# Designing a minibinder against a DUF6176 family protein

A glutamine juts into the middle of the binding site on this DUF6176 family protein from Lactobacillaceae, in a short helix that the starting 75-residue minibinder meets with its N-terminal loop and a three-stranded sheet. All structures and binding effects here are computed, not measured.

Target sequence: MLELEGFPIFSNKIEKAKDWMAFLKTNQKAVNRTLINENMVSEQIFSLTINNTFYLCWYSQQTKPSQPVQQSTDPVDIKHVQFWNECVDNSKPTLKFKLENSFTPT

Starting binder: RPLDPNYLTEVTELKFPDGNSVLIQAVFDKKTKKMTIKAVKNTDGPLTEEQKKELEKKVKKLAKLYLKKFKKEAQ

Folding the sequences together gives this model.
Amino acid sequence: MLELEGFPIFSNKIEKAKDWMAFLKTNQKAVNRTLINENMVSEQIFSLTINNTFYLCWYSQQTKPSQPVQQSTDPVDIKHVQFWNECVDNSKPTLKFKLENSFTPT
Amino acid sequence: RPLDPNYLTEVTELKFPDGNSVLIQAVFDKKTKKMTIKAVKNTDGPLTEEQKKELEKKVKKLAKLYLKKFKKEAQ
């Protein structure tokens, strides 16, 4: 199952969002452990700015449904949830994507 | 991973003078109206008995505070 969605960041939290991405990178071993436990094949995070709104976009592939990340007891996930709650502006719409085609040569 | 909009969360870090640290996370399910609260060690090594008692008191206080906050937010 492939998922892609972009989440808007508060304009005054862009530096905190960069700290968030650095935190995930520094803790890559722990992040990868949580993804394995949740049946995730891959997860990539992209950024872009549209009309002065900064977005972080999650692109992921999983083999079966994962638990809500808020239910995880791994400290890296707990801190990730803290960053999310601080940075993501829920008052603005997300960037939604419809999967039109998927091709895998192997 | 993106958050599931059905769940509200609050987290508090309890730091002790010796450098021990605990994350206290409350999670509220908007469908069932139930809350869970957990303490997870953020640092290696055991807590002292005094630290465990302080943690227990803090968790009880936060549970009351967070449940009130979540019910207000979920309205």

That glutamine is target Q70. Each trial mutates the template, meaning the best binder so far, and is compared with it. The template changes only where stated.

## Trial 1: L3V+D4Q+T9R

Problem: Is L3V+D4Q+T9R predicted to improve binding, or is it a liability?

Solution: It's a predicted liability. In the binder's loop, V3 keeps target Q70, V81 and W84 but no longer reaches V69, while Q4 preserves the aspartate's contacts. On the first strand, R9 trades a hydrogen bond to target N85 for one to I78's backbone. Binder R1 also loses its salt bridge to target E38. No single mutation can be blamed.

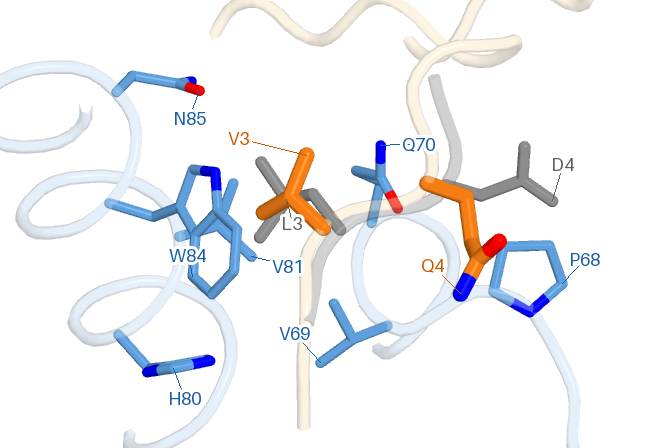
L3V and D4Q near target V69, Q70, V81 and W84, with old side chains gray, new ones orange and target residues blue. Dashes in these pictures mark polar contacts in a single prediction; some don't hold up in repeat predictions, and the text doesn't count them.

## Trial 2: L55V

Problem: Would the L55V variant be expected to bind less well than the template?

Solution: No; better binding is predicted. Position 55 lies in the binder's helix, and neither side chain holds a steady target contact, so the interface doesn't explain the gain. L55V joins the template.

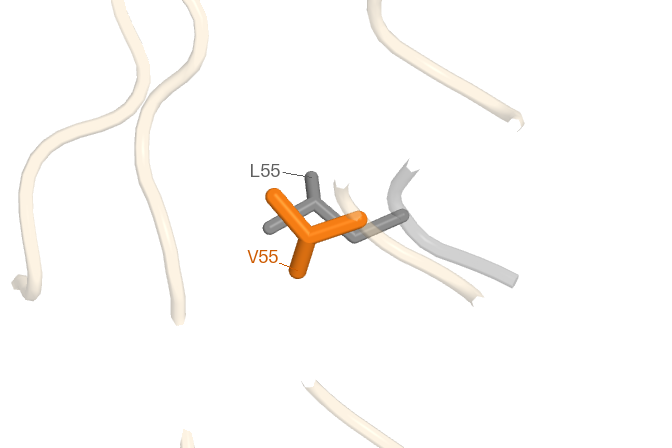
L55V, with no target residue close enough to draw.

## Trial 3: P2A

Problem: Is P2A expected to compromise recognition of the target?

Solution: Yes, recognition is predicted to suffer. The loop proline nestles against target F7, W58 and W84, whereas alanine misses W58. Proline's ring probably fills this aromatic patch better, and may also stiffen the loop.

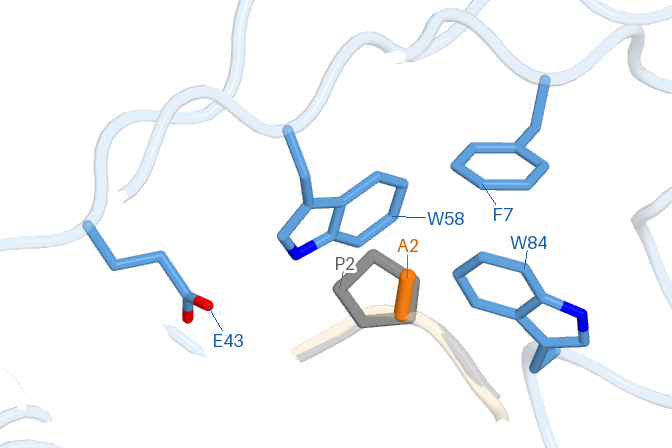
P2A beside target F7, W58 and W84.

## Trial 4: R1Q+P2I+D4Y

Problem: Does R1Q+P2I+D4Y improve modelled binding, or is it a liability?

Solution: It's a large liability in the model. Binder Q1 reduces the salt bridge with target E38 to a hydrogen bond and lets go of M40 and Q67. I2 and Y4 keep their predecessors' contacts, but binder Y7 and V27 each lose a contact with target Q70. The missing charge plausibly contributes, though all these loop mutations arrive together.

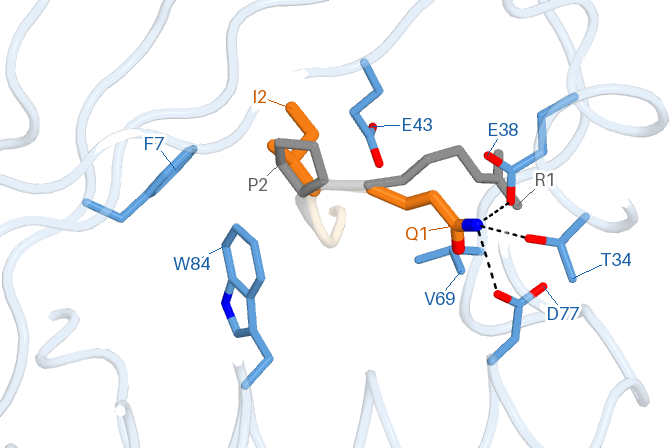
R1Q and P2I near target F7, E38, V69 and W84.

## Trial 5: T43S

Problem: Would the T43S variant be expected to bind less well than the template?

Solution: No, comparable binding is expected. This binder loop position has no lasting target contact, with or without threonine's methyl group.

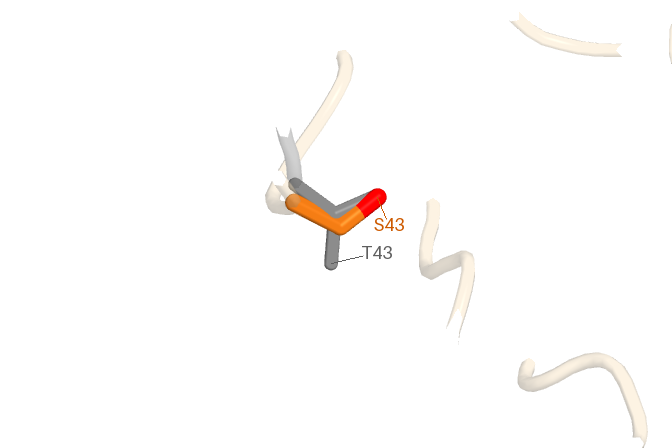
T43S, with no target residue near enough to show.

## Trial 6: R1G

Problem: Is R1G expected to compromise recognition of the target?

Solution: Yes, predicted recognition is compromised. Glycine keeps the backbone hydrogen bonds to target E43 and H80, but loses the E38 salt bridge, the hydrogen bond to Q67's backbone and the packing against E38, M40 and V69. Arginine's length and charge both seem useful.

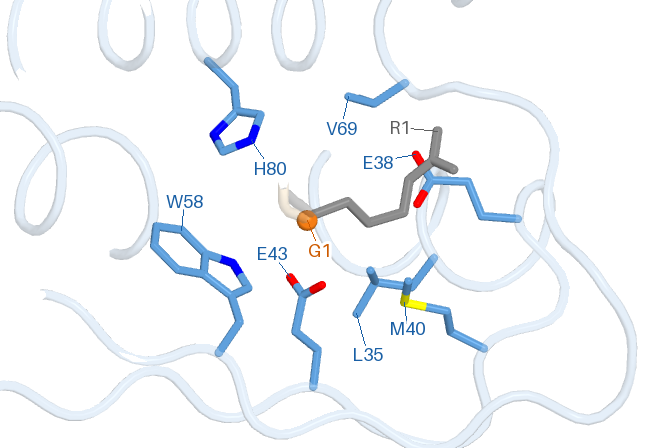
R1G among target E38, M40, E43, V69 and H80.

## Trial 7: L3P+Q25M

Problem: Is L3P+Q25M predicted to improve binding, or is it a liability?

Solution: It improves predicted binding. Binder P3 retains target Q70 and W84 but gives up V69 and V81. On the middle strand, M25 exchanges backbone-directed hydrogen bonds to target Q70 and S72 for packing against Q70 and V81, while keeping I78. Salt bridges appear from binder R1 to target D77 and from binder E13 to target K79. This trial alone cannot apportion credit, and both mutations enter the template.

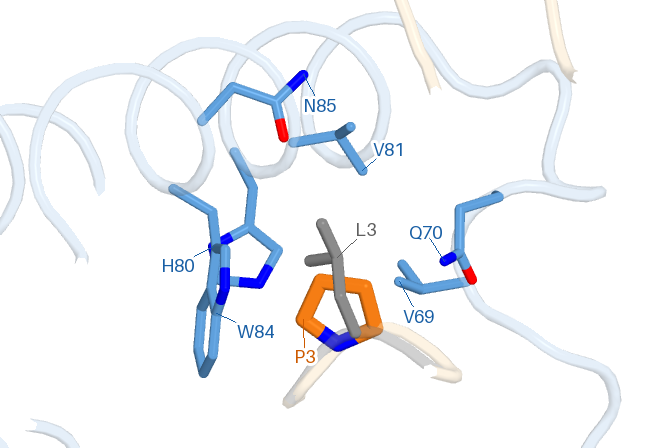
L3P near target V69, Q70, V81 and W84.

## Trial 8: D4Q+Y7E+V40M

Problem: Would the D4Q+Y7E+V40M variant be expected to bind less well than the template?

Solution: Yes, much weaker binding is predicted. Binder Q4 keeps the existing contacts. On the first strand, E7 gains hydrogen bonds to target Q70 and Q71 but leaves P68; on the third, M40 loses target P75. The new polar contacts may be poor compensation for lost packing.

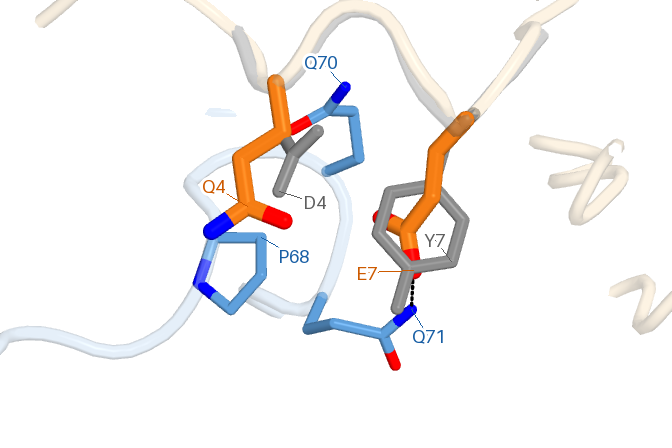
Y7E and D4Q beside target P68, Q70 and Q71.

## Trial 9: L62A

Problem: Is L62A expected to compromise recognition of the target?

Solution: No, recognition is essentially unaffected in the prediction. Neither residue at this position in the binder's helix steadily touches the target.

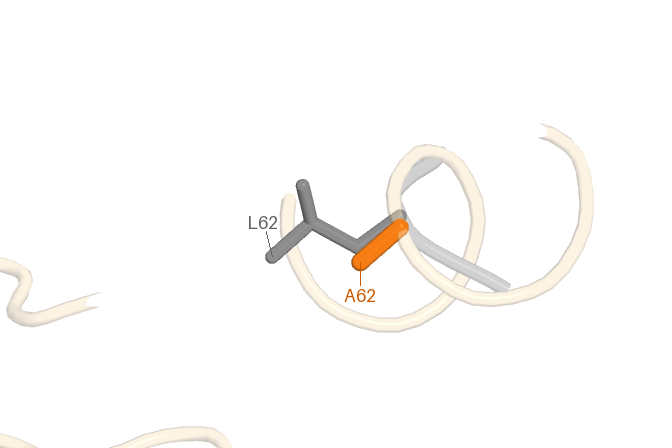
L62A, with no target residue within drawing range.

## Trial 10: P3L+M35Q+A74V

Problem: Does P3L+M35Q+A74V improve computed binding, or is it a liability?

Solution: It improves computed binding. Restored binder L3 regains target V69 and V81, while Q35 in the third strand and V74 in the helix make no stable target contact. Binder Y7 and K38 gain hydrogen bonds to target Q71 and Q70 respectively, and R1's bridge to target D77 disappears. Fuller hydrophobic packing is a plausible cause, but is not isolated. All three mutations are carried forward.

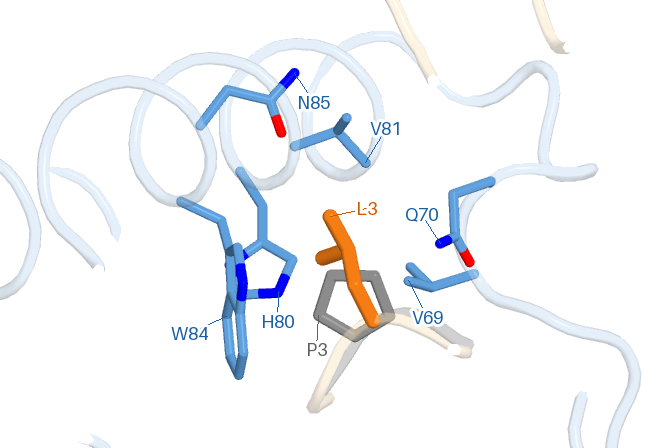
P3L among target V69, Q70, V81 and W84.

## Trial 11: M25Q

Problem: Would the M25Q variant be expected to bind less well than the template?

Solution: Yes, weaker binding is expected. Binder Q25 recovers its hydrogen bond to target Q70's backbone and keeps I78, but stops packing against Q70 and V81. Binder T9 and K38 also lose hydrogen bonds. This lone reversal supports methionine, probably because a flexible, nonpolar chain suits the surface around target I78 and V81.

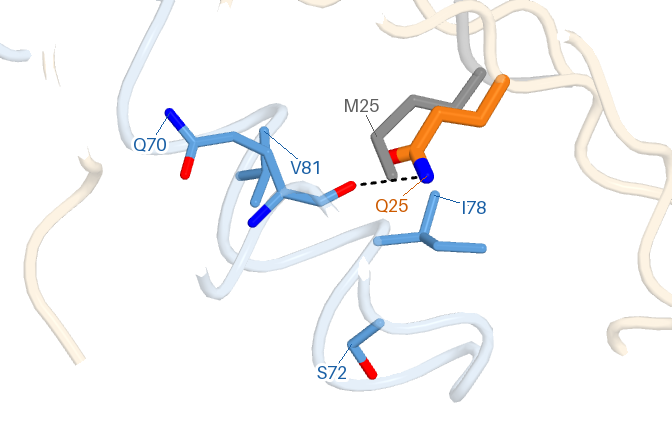
M25Q near target Q70, S72, I78 and V81.

## Trial 12: L3Y+V27D

Problem: Is L3Y+V27D expected to compromise recognition of the target?

Solution: Yes, predicted recognition is severely compromised. Binder Y3 leaves target V69 and hydrogen-bonds to N85, while binder T9 loses its own side-chain bond to N85. On the middle strand, D27 still touches target Q70 but brings a charge with no salt-bridge partner. Either bulk or charge could be responsible.

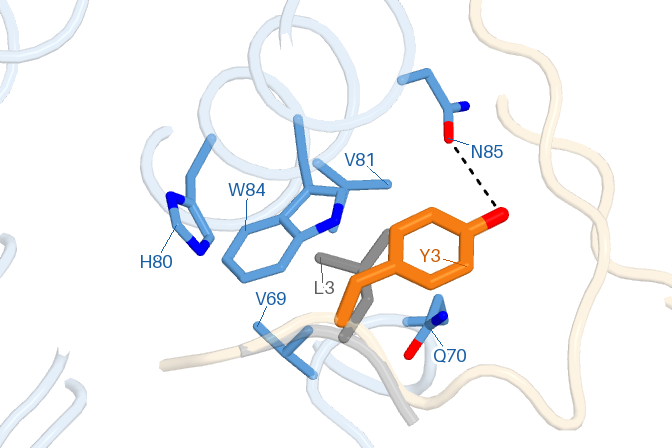
L3Y beside target V69, V81, W84 and N85.

## Trial 13: L23I+K41Y

Problem: Is L23I+K41Y predicted to improve binding, or is it a liability?

Solution: It's a major predicted liability. On the middle strand, binder L23 covers target P75, I78 and K79; isoleucine reaches only K79. Binder K41 merely grazes target P75, and tyrosine makes no steady contact. Binder E13 also loses its salt bridge. Isoleucine's earlier branch point may fit poorly, although K41Y could contribute.

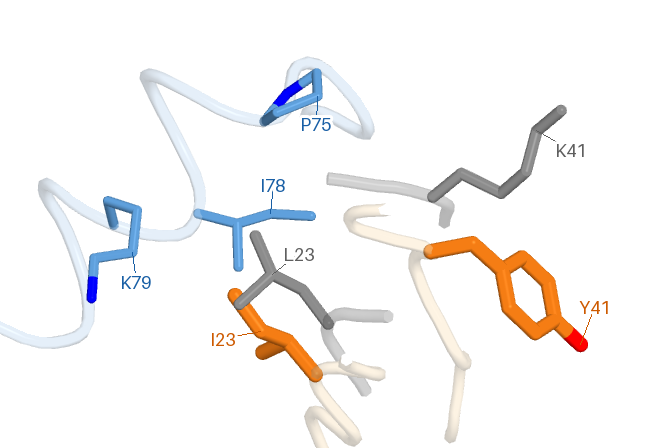
L23I and K41Y near target P75, I78 and K79.

## Trial 14: D4V+V11F+V27Q

Problem: Would the D4V+V11F+V27Q variant be expected to bind less well than the template?

Solution: Yes, far weaker binding is predicted. Binder V4 keeps the aspartate's contacts, and Q27 adds a hydrogen bond to target Q70's backbone. On the first strand, F11 swaps target I78 for V81, while neighboring T9 loses its packing against target Q70 and V81. The large ring may crowd that neighbor, but is not tested alone.

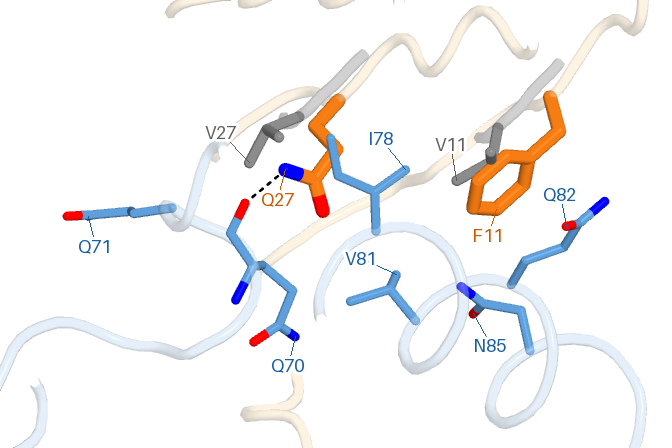
V11F and V27Q near target Q70, I78, V81 and Q82.

## Trial 15: L3T+K38I+K41Q

Problem: Is L3T+K38I+K41Q expected to compromise recognition of the target?

Solution: No, predicted recognition is about the same. Binder T3 loses target V81 but gains a hydrogen bond to W84. On the third strand, I38 replaces lysine's hydrogen bonds to the target backbone with packing against Q71, and keeps T73. Binder Q41 remains peripheral. Gains and losses may cancel.

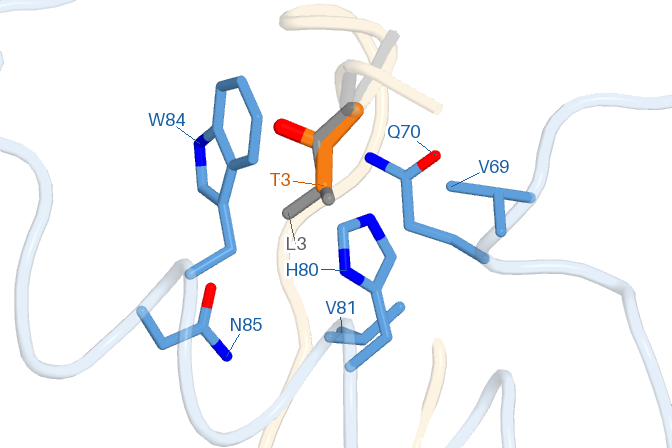
L3T among target V69, Q70, V81 and W84.

## Trial 16: Y7W+E13R+L23Y

Problem: Does Y7W+E13R+L23Y improve modelled binding, or is it a liability?

Solution: It's a serious liability in the model. Binder W7 keeps target P68 and Q70, trading a hydrogen bond with Q71 for a backbone bond to Q70. On the same strand, R13 forfeits the salt bridge to target K79 and might repel it. Binder Y23 retains only target I78. Their separate costs are unknown.

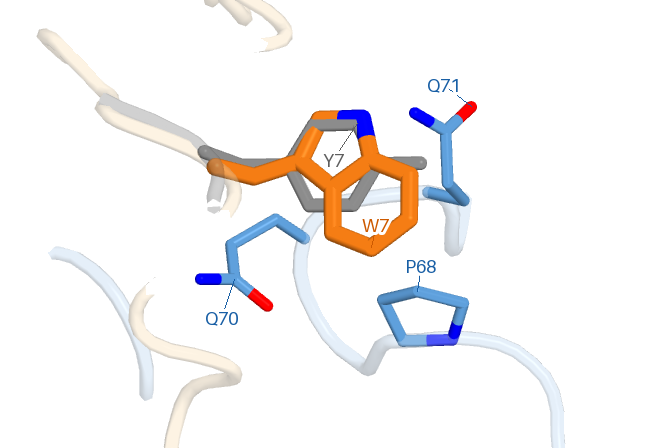
Y7W beside target P68, Q70 and Q71.

## Trial 17: V11A+E13M

Problem: Would the V11A+E13M variant be expected to bind less well than the template?

Solution: Yes, much weaker binding is expected. Binder A11 no longer reaches target I78, and uncharged M13 only brushes K79. Binder M25 also slips from target Q70 and V81. Losing packing and a charge pair together probably loosens the sheet's hold.

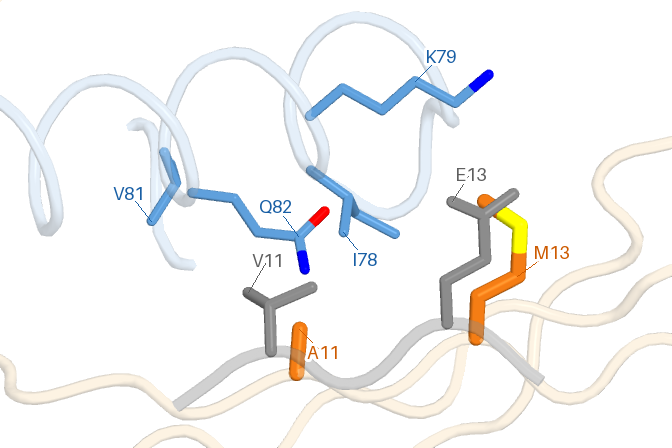
V11A and E13M near target I78, K79, V81 and Q82.

## What the predictions favor

The best design comes from trial 10 and differs from the start by Q25M+M35Q+L55V+A74V. Its interface is confidently modelled, and it is predicted to bind far better than the starting binder.

Final binder: RPLDPNYLTEVTELKFPDGNSVLIMAVFDKKTKKQTIKAVKNTDGPLTEEQKKEVEKKVKKLAKLYLKKFKKEVQ

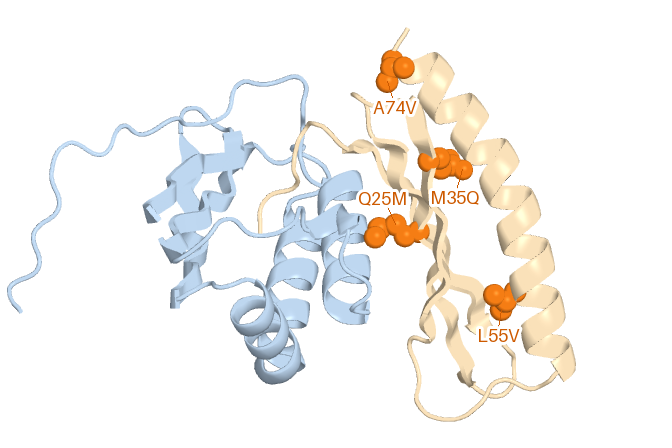
The final complex, with the target pale blue, the binder pale orange and side chains that differ from the start as orange spheres.

Single mutations give the clearest guidance. The predictions favor a long, positive R1 beside target E38, a P2 ring against target F7, W58 and W84, and nonpolar M25 across target Q70, I78 and V81. They also favor binder V55, for reasons the contacts don't reveal.

Combined mutations give more tentative guidance. The predictions favor modest hydrophobic side chains at binder V11, L23 and V40 around target I78, and an acidic E13 opposite target K79. Binder Y7, T9 and V27 surround target Q70, and position 4 bonds to it through the backbone with every side chain tried. Binder L3 covers target V69, V81 and W84, although a variant with T3 and I38 fares comparably.

The predictions argue against stripping the charge at binder position 1 or 13, placing aromatic bulk at 3, 11 or 23, and giving up nonpolar packing merely to add a hydrogen bond.